Designing a nanobody against an ArsR family regulator

The target is an ArsR family transcriptional regulator from Phenylobacterium: MQQILSDERRLAILRCLWKSPGHCANEEVLGKYLRQVALYGGCDATRSALDHLDRVGAVHTRMHLSLMVAELTRRGADAAEGCTELEGVPKVGADCPY

The starting nanobody, numbered sequentially along its chain, is: QVQLQESGGGLVQAGGSLRLSCAVSGSGFSIRYVDWYRQAPGKQRELVASLFSDGSTTYADSVKGRFTITRDNAKNTVYLQMNSLKPEDTAVYYCHALVSGSSDPDVREKYWGQGTQVTVSS

The two are predicted to dock like this:
């Protein structure tokens, strides 16, 4: 269960960023989105998912005023569109709910 | 100033074991995730093992079952336990980590260690 939630959280964040203007969002915005899709696991869970997406090259993360900001990379955008797969991120198919 | 320091390398006979360490210097910093890479002479650097922020781990097929990555939060140190070593494991081993400030949230950067030599003789 917890691994499924972690994987889905990473996918939901990836898709949220892809649909956002500028492919960029801060952790509070991402947290609100995760609540809407029932994947919110607290601030640390959001940051851990962003660390993972950073590690696999899907996002670039930085801190601004104690707030983590994530920006989608080209590799992250390709994955969000289903053009590539990333370790620890469920494959994007036509039935992706996010 | 933040630095990653590898240690624990050396010369060992085939079938032997070594434990590498990767530690962040200074107080007030923590490792978020870490990758262990290795590079043999004349070869490209390859990913060996990863420890993610949530504690999950992955391993290259060539080391799966023989290498184990662990973490000591009290010492802010990550370990790579290498068992059943083979001559093909001979390489310089590097840690590459995302480090953040424990009390200063504006500190968040990736660092490479200097490398530690592992030599496995048969």
């Amino acid at each position: 269960m917890q691994q499924i939630l972690s994987d889905e959280r990473r996918l939901a964040i990836l898709r949220c960023l892809w649909k956002s203007p500028g492919h960029c969002a801060n952790e509070e915005v991402l947290g609100k989105y995760l609540r809407q899709v029932a994947l919110y696991g607290g601030c640390d869970a959001t940051r851990s998912a962003l660390d993972h997406l950073d590690r696999v090259g899907a996002v670039h993360t930085r801190m601004h005023l104690s707030l983590m900001v994530a920006e989608l990379t080209r590799r992250g955008a390709d994955a969000a569109e289903g053009c590539t797969e990333l370790e620890g991120v469920p494959k994007v198919g036509a039935d992706c709910p996010y | 100033q933040v630095q990653l320091q590898e240690s624990g390398g050396g010369l060992v006979q085939a079938g032997g074991s070594l434990r590498l360490s990767c530690a962040v210097s200074g107080s007030g910093f923590s490792i978020r995730y870490v990758d262990w890479y290795r590079q043999a002479p004349g070869k490209q650097r390859e990913l060996v093992a990863s420890l993610f922020s949530d504690g999950s781990t992955t391993y290259a097929d060539s080391v799966k079952g023989r290498f184990t990555i662990t973490r000591d939060n009290a010492k802010n140190t990550v370990y790579l336990q290498m068992n059943s070593l083979k001559p093909e494991d001979t390489a310089v081993y590097y840690c590459h980590a995302l480090v953040s400030g424990s009390s200063d949230p504006d500190v968040r950067e990736k660092y490479w260690g200097q490398g530690t030599q592992v030599t496995v003789s048969s």

Every structure and outcome here comes from computer prediction, and none has been checked by experiment.

Does Arg32Glu/Asp35Leu qualify as a predicted gain in binding? In the nanobody's CDR1, Arg32 forms a salt bridge with target Asp51, and Asp35 forms one with target Arg55. It doesn't qualify: predicted binding falls sharply, with no reliable placement. Removing both charge pairs and putting an acid near Asp51 probably explains it.

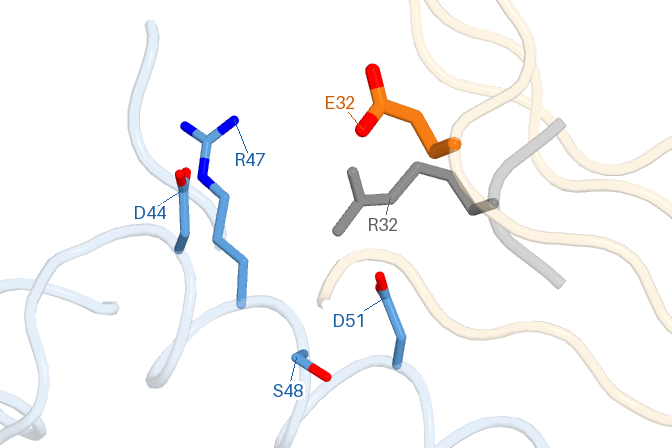
Arg32Glu near Asp44, Arg47, Ser48 and Asp51, with the old side chain gray, the new one orange and target residues blue. Dashes in these pictures mark polar contacts in a single prediction; the text goes by what most predictions agree on, which may be fewer bonds.

Is Tyr33Arg predicted to improve on the incumbent, the best design so far? This CDR1 tyrosine rests against target Asp51 and Arg55 and hydrogen-bonds to target Asp54. No, it is a step backward. The docking becomes uncertain, leaving no contacts to explain why.

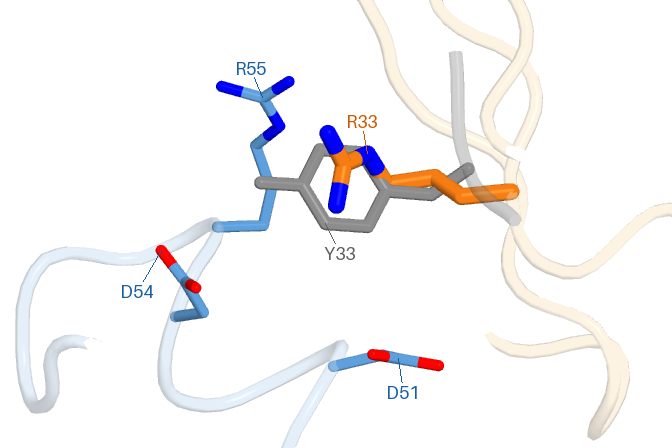
Tyr33Arg near target Asp51, Asp54 and Arg55.

Does Phe52Lys/Asp106Asn tighten or loosen the modelled complex? Phe52 in CDR2 lies against target His52 and Arg55, while Asp106 in CDR3 grazes target Met63 and Ser66. The complex loosens greatly and has no dependable pose. Lysine may be repelled by Arg55, though neither mutation is isolated.

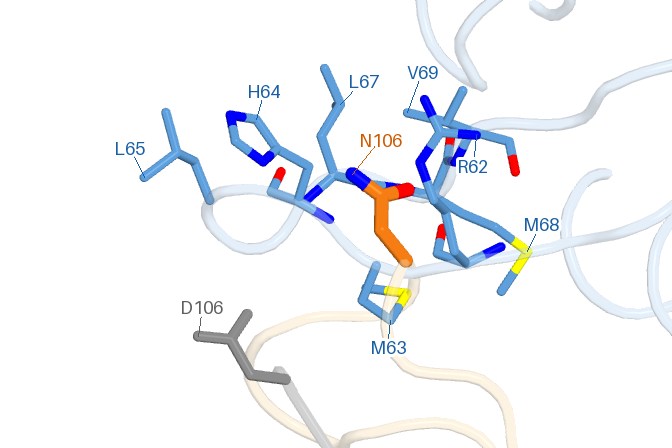
Asp106Asn, overlaid on the earlier pose, near target Met63, His64 and Leu65.

Does Asp54Gln raise predicted binding? The nanobody's Asp54, in CDR2, makes a salt bridge with target Arg10. It doesn't; binding goes down and the placement is unclear. In this background, the charge pair may help position the loop.

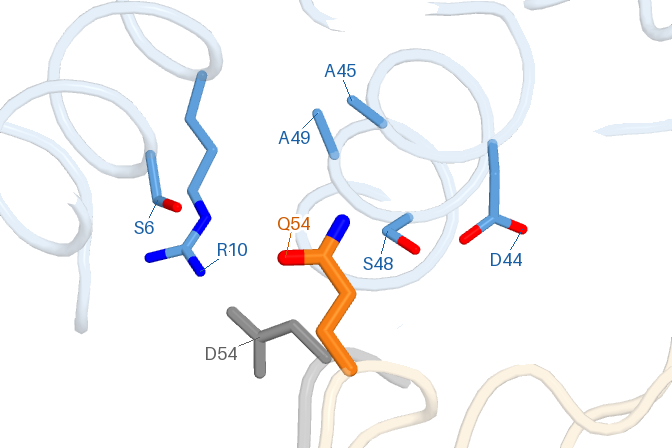
Asp54Gln, overlaid on the earlier pose, near target Ser6, Arg10 and Asp44.

Is Tyr33Asp a predicted improvement? It replaces the ring that touches target Asp51, Asp54 and Arg55. No, it is a long step backward, with no settled pose. A short acid probably sits poorly beside two target aspartates.

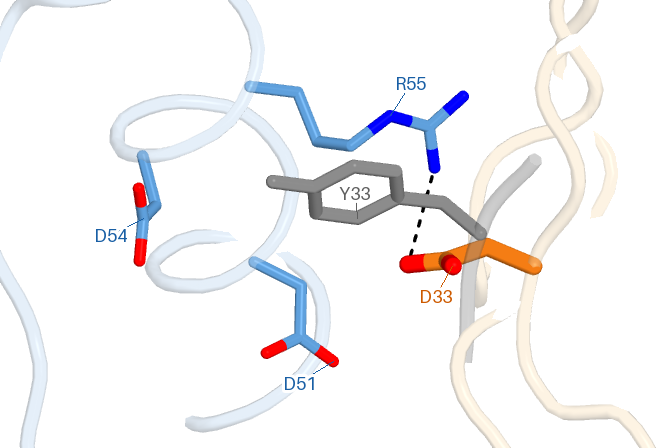
Tyr33Asp near target Asp51, Asp54 and Arg55.

What does Tyr33Trp do to the modelled complex? It enlarges that same ring and removes the hydroxyl available to target Asp54. The complex loosens greatly, and no trustworthy arrangement emerges. Aromatic character alone seems insufficient here.

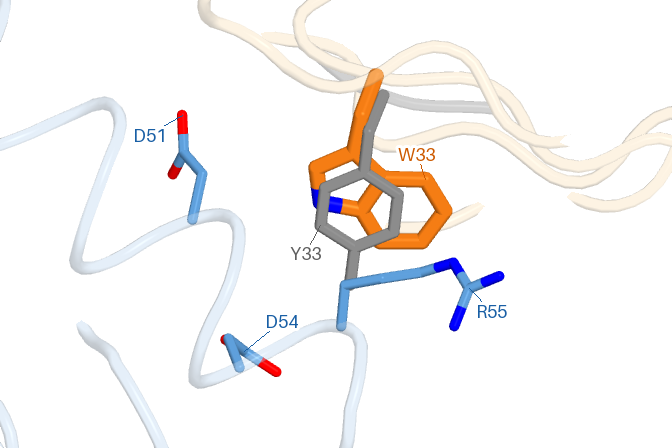
Tyr33Trp near target Asp51, Asp54 and Arg55.

Does Tyr33Arg/Phe52Tyr qualify as a predicted gain? Both original rings lean on target Arg55. It doesn't; binding drops steeply and the docking is unresolved. Arg33 has already hurt on its own in this background, so Tyr52 cannot be singled out.

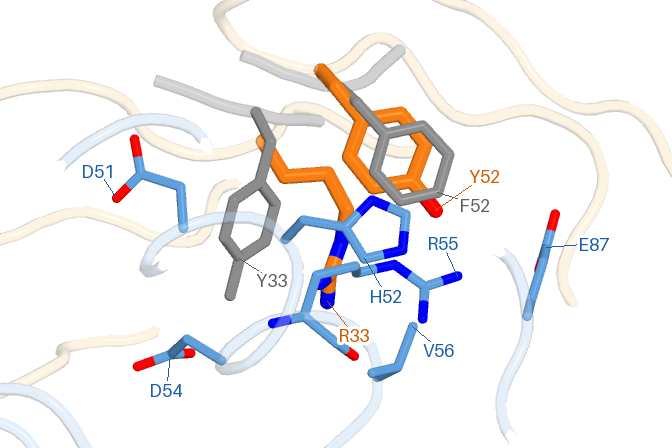
Tyr33Arg/Phe52Tyr, overlaid on the earlier pose, near target Asp51, His52 and Arg55.

Is Phe52Asp predicted to beat the incumbent? It swaps the ring against target His52 and Arg55 for a small acid. Yes, it is an improvement and becomes the incumbent. Asp52 forms salt bridges with target Arg10 and Arg55 and hydrogen-bonds to His52. This basic patch appears to prefer a negative charge, consistent with the earlier lysine result.

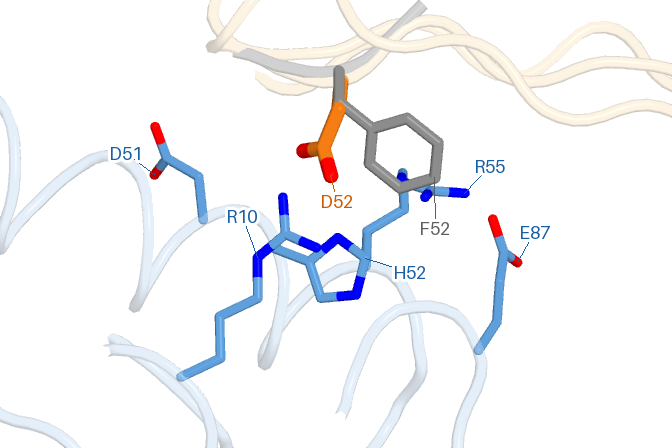
Phe52Asp near target Arg10, His52 and Arg55.

Does Ser50Arg/Ser53Tyr tighten or loosen the modelled complex? These CDR2 serines hydrogen-bond to target Arg55 and Asp51, respectively. It loosens the complex severely, leaving no credible pose. Both replacements may be too bulky, and Arg50 would bring positive charge toward Arg55.

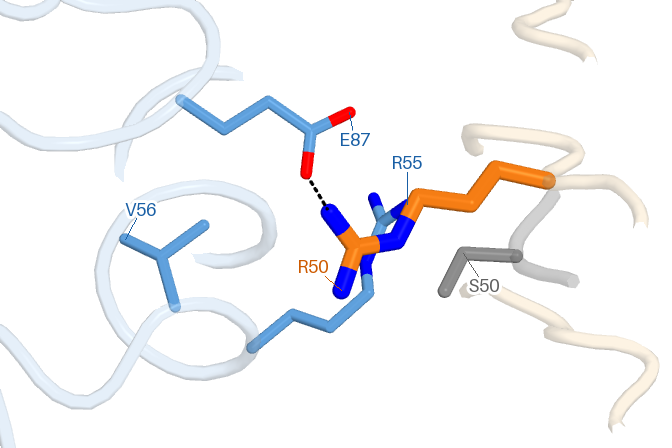
Ser50Arg near target Arg55, Val56 and Glu87.

Does Arg32Tyr/Pro105Glu increase predicted binding? Arg32 pairs with target Asp51, while Pro105 in CDR3 only brushes target Met63 and Ser66. It doesn't; binding plunges and the placement is uncertain. The lost salt bridge is the likely cause, as both candidates lacking Arg32 fare badly, though each carries a second mutation.

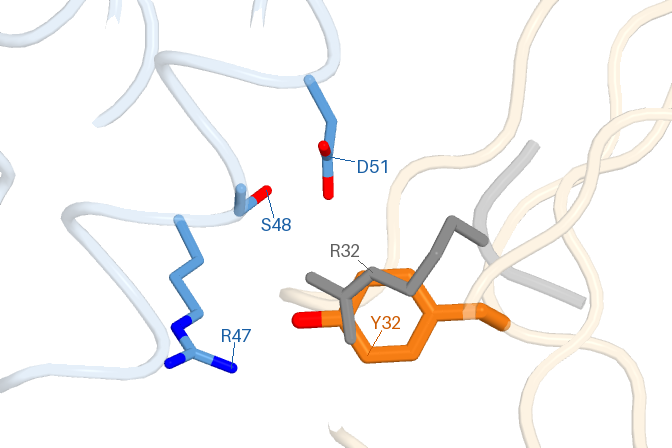
Arg32Tyr near target Arg47, Ser48 and Asp51.

Is Asp54Gln/Asp106Asn a predicted improvement? The nanobody's Asp54 engages target Ser6 and Arg10, and Asp106 skims target Met63, Leu65 and Ser66. Yes, it improves, and both mutations carry forward. Gln54 hydrogen-bonds to target Asp44 and touches Ala45, while Asn106 settles against Met63. Nanobody Arg32 and Ser53 gain hydrogen bonds, although Asp52 loses its bridge to Arg55.

Both mutations have appeared in losing candidates, so context seems to matter. Perhaps, with Asp52 now supplying an acid nearby, position 54 is free to turn neutral and approach Asp44.

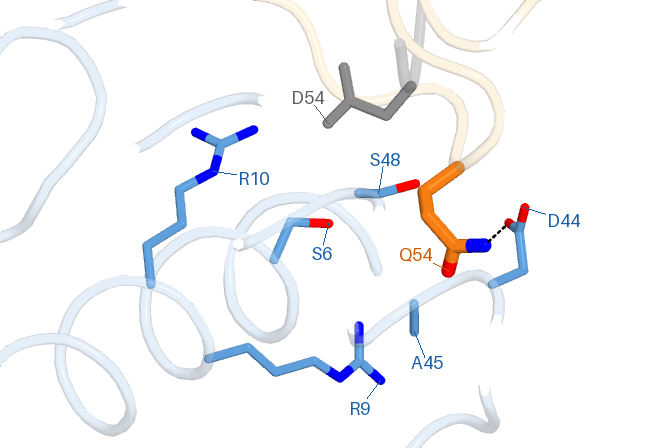
Asp54Gln near target Ser6, Arg10, Asp44 and Ala45.

Does Thr58Ile/Asn106Leu tighten or loosen the modelled complex? Thr58 in CDR2 touches target Glu87, and Asn106 touches target Met63. It loosens the complex. The pose shifts, with Ile58 against Arg55 and Glu87 and Leu106 against Ser66. Nanobody Asp52 regains its bridge to Arg55, but Asp35 loses its own, suggesting that the greasier side chains disturb the polar network.

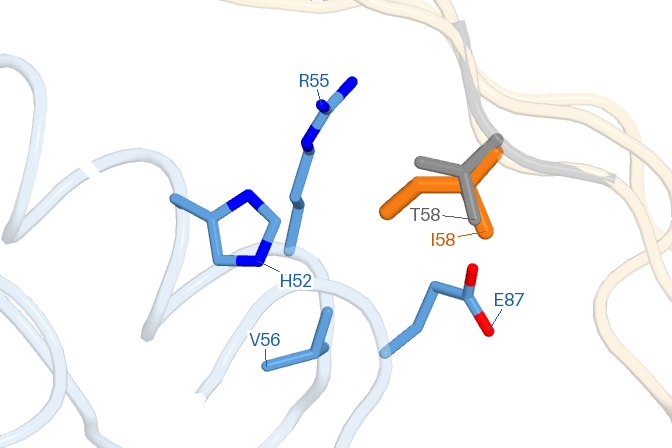
Thr58Ile near target His52, Arg55 and Glu87, with the old binder overlaid on the new pose.

Does Tyr33Arg/Pro105Glu qualify as a predicted gain? Tyr33 rests on target Asp51 and Arg55, and Pro105 makes only glancing contact with target Arg47 and Met63. It qualifies; binding goes up, and this is the new incumbent. Glu105 forms a salt bridge with Arg47, Arg33 hydrogen-bonds to the Asp51 backbone, and nanobody Asn106 bonds to the target's Ser66 backbone.

Arg33 also lies against the like-charged Arg55. The new salt bridge may outweigh that cost, or the altered CDR2 may suit arginine better; the pair does not separate these explanations.

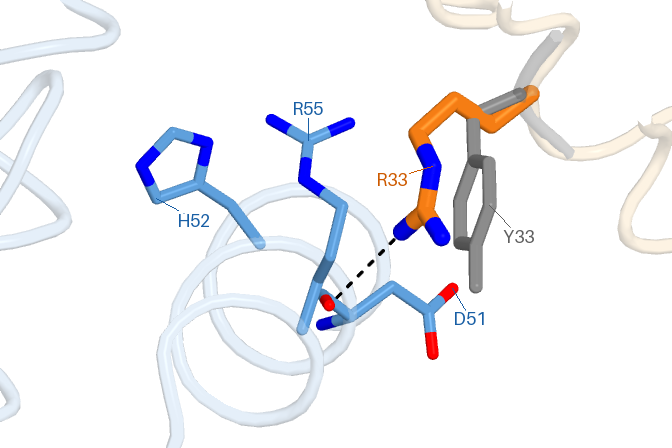
Tyr33Arg near target Asp51, His52 and Arg55.

Is Thr58Tyr/Arg108Asn predicted to improve on the incumbent? Thr58 touches target His52 and Glu87. Arg108 in CDR3 sits near target Arg47, pairs with Asp51 and lies across Met63 and Met68. No, it is far worse, with no convincing pose. Asparagine lacks arginine's charge and reach, and tyrosine may crowd position 58.

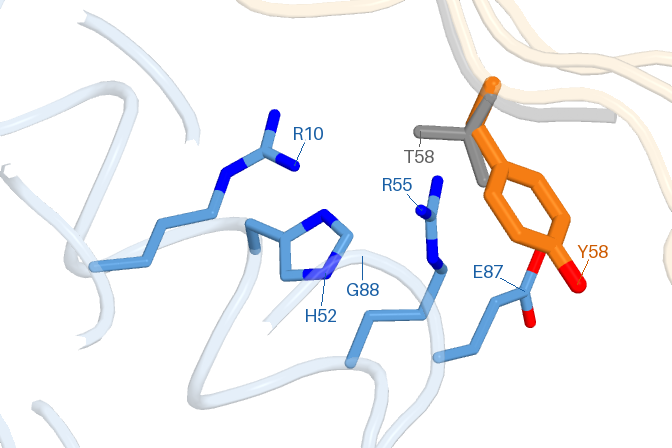
Thr58Tyr, overlaid on the earlier pose, near target His52, Arg55 and Glu87.

How does Thr58Met/Arg108Tyr affect the modelled complex? It replaces the same threonine beside target Glu87 and the arginine paired with target Asp51. The complex loosens greatly. Met58 reaches target Arg55, Val56 and Glu87, and Tyr108 hydrogen-bonds to Asp51 and Thr61 while still touching both methionines. But the pose shifts, and nanobody Arg32 loses target Asp44 and Ser48, which probably outweighs these local gains.

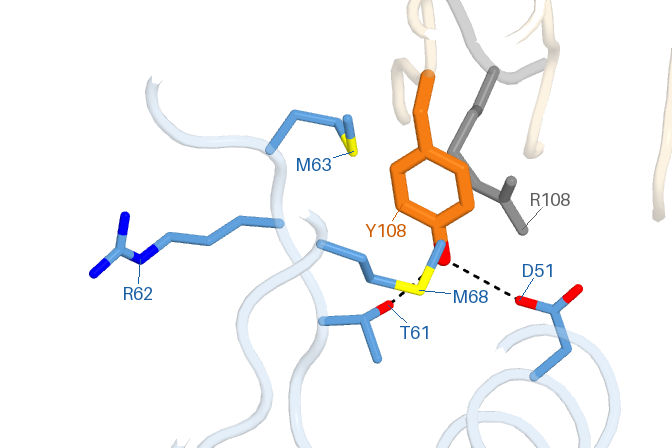
Arg108Tyr near target Asp51, Thr61, Met63 and Met68.

Does Gln54Asp/Asn106Asp, restoring both original acids, raise predicted binding? Gln54 contacts target Gln2, Asp44 and Ala45, while Asn106 touches target Met63 and hydrogen-bonds to Ser66. It doesn't; binding falls sharply and no pose is well supported. In this arrangement, an acid at 54 would probably be repelled by Asp44.

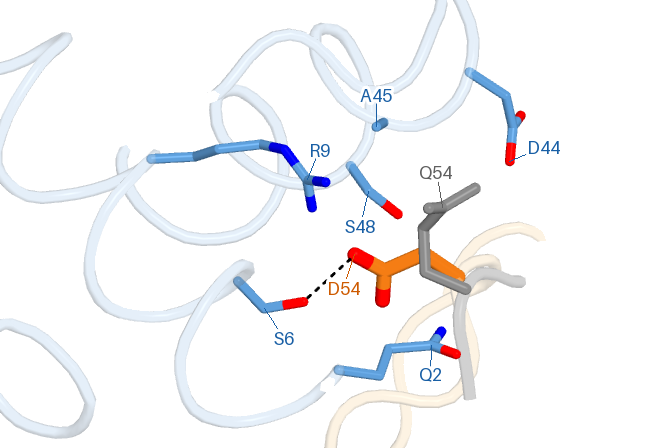
Gln54Asp near target Gln2, Asp44 and Ala45.

Is Ser50Gly/Leu98Met a predicted improvement? Ser50 hydrogen-bonds to target Arg55, and Leu98 in CDR3 rests against target Asp51. No, it is a large step backward. Met98 keeps its contact, but Gly50 has no lasting one, and nanobody Arg33 loses its backbone bond and approaches target Arg10. The missing serine hydroxyl is a plausible cause.

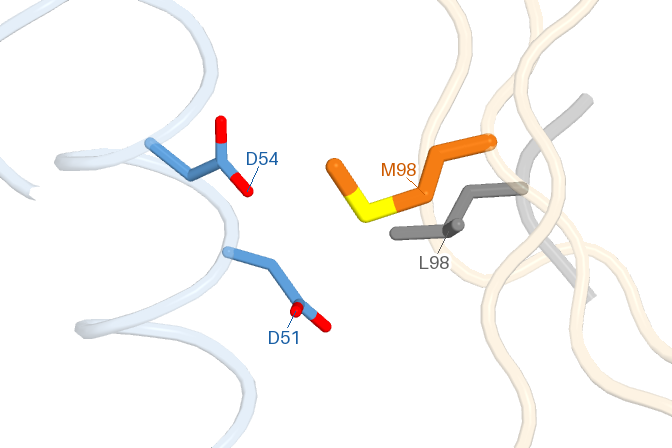
Leu98Met near target Asp51 and Asp54.

Does Ser53Asn/Arg108Asn tighten or loosen the modelled complex? Ser53 hydrogen-bonds to target Asp44 and Ser48, and Arg108 spans target Asp51, Met63 and Met68. It loosens the complex greatly. Asn53 keeps only Ser48, Asn108 bonds only to target Thr61, and nanobody Arg32 loses Asp44 and Ser48. All three candidates replacing Arg108 fare badly, which suggests it is an anchor, though it never changes alone.

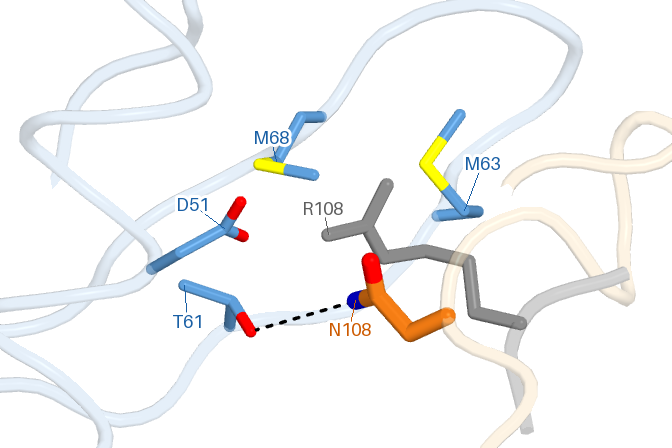
Arg108Asn near target Asp51, Thr61, Met63 and Met68.

The best design overall carries Tyr33Arg/Phe52Asp/Asp54Gln/Pro105Glu/Asp106Asn. It is predicted to bind far better than the start, with moderate confidence in its interface.

Its sequence is: QVQLQESGGGLVQAGGSLRLSCAVSGSGFSIRRVDWYRQAPGKQRELVASLDSQGSTTYADSVKGRFTITRDNAKNTVYLQMNSLKPEDTAVYYCHALVSGSSDENVREKYWGQGTQVTVSS

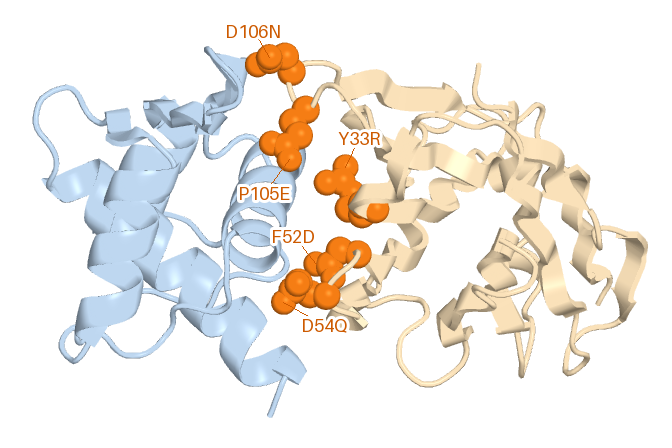
The final complex, with the target pale blue, the nanobody pale orange and side chains that differ from the start as orange spheres.

The predictions favor a binder that matches the mixed charges along the target helix from Asp44 to Arg55. They favor arginine at nanobody positions 32 and 108, both pairing with target Asp51, with Arg32 also reaching Asp44 and Arg108 covering Met63 and Met68. The helix's arginines call for acids: nanobody Asp35 for Arg55 and Glu105 for Arg47. Aspartate at 52 is the only mutation that helps in isolation, although it is not among the final design's main contacts.

Around these charges, the predictions favor small polar side chains at nanobody positions 50, 53 and 58. With Asp52 present, they also favor the neutral amides Gln54 and Asn106, facing target Asp44 and Ser66. Arg33 succeeds only alongside Glu105 in that later background. They argue against removing the two anchoring arginines, adding bulk at 50, 53 or 58, placing lysine at 52, or putting aspartate or tryptophan at 33.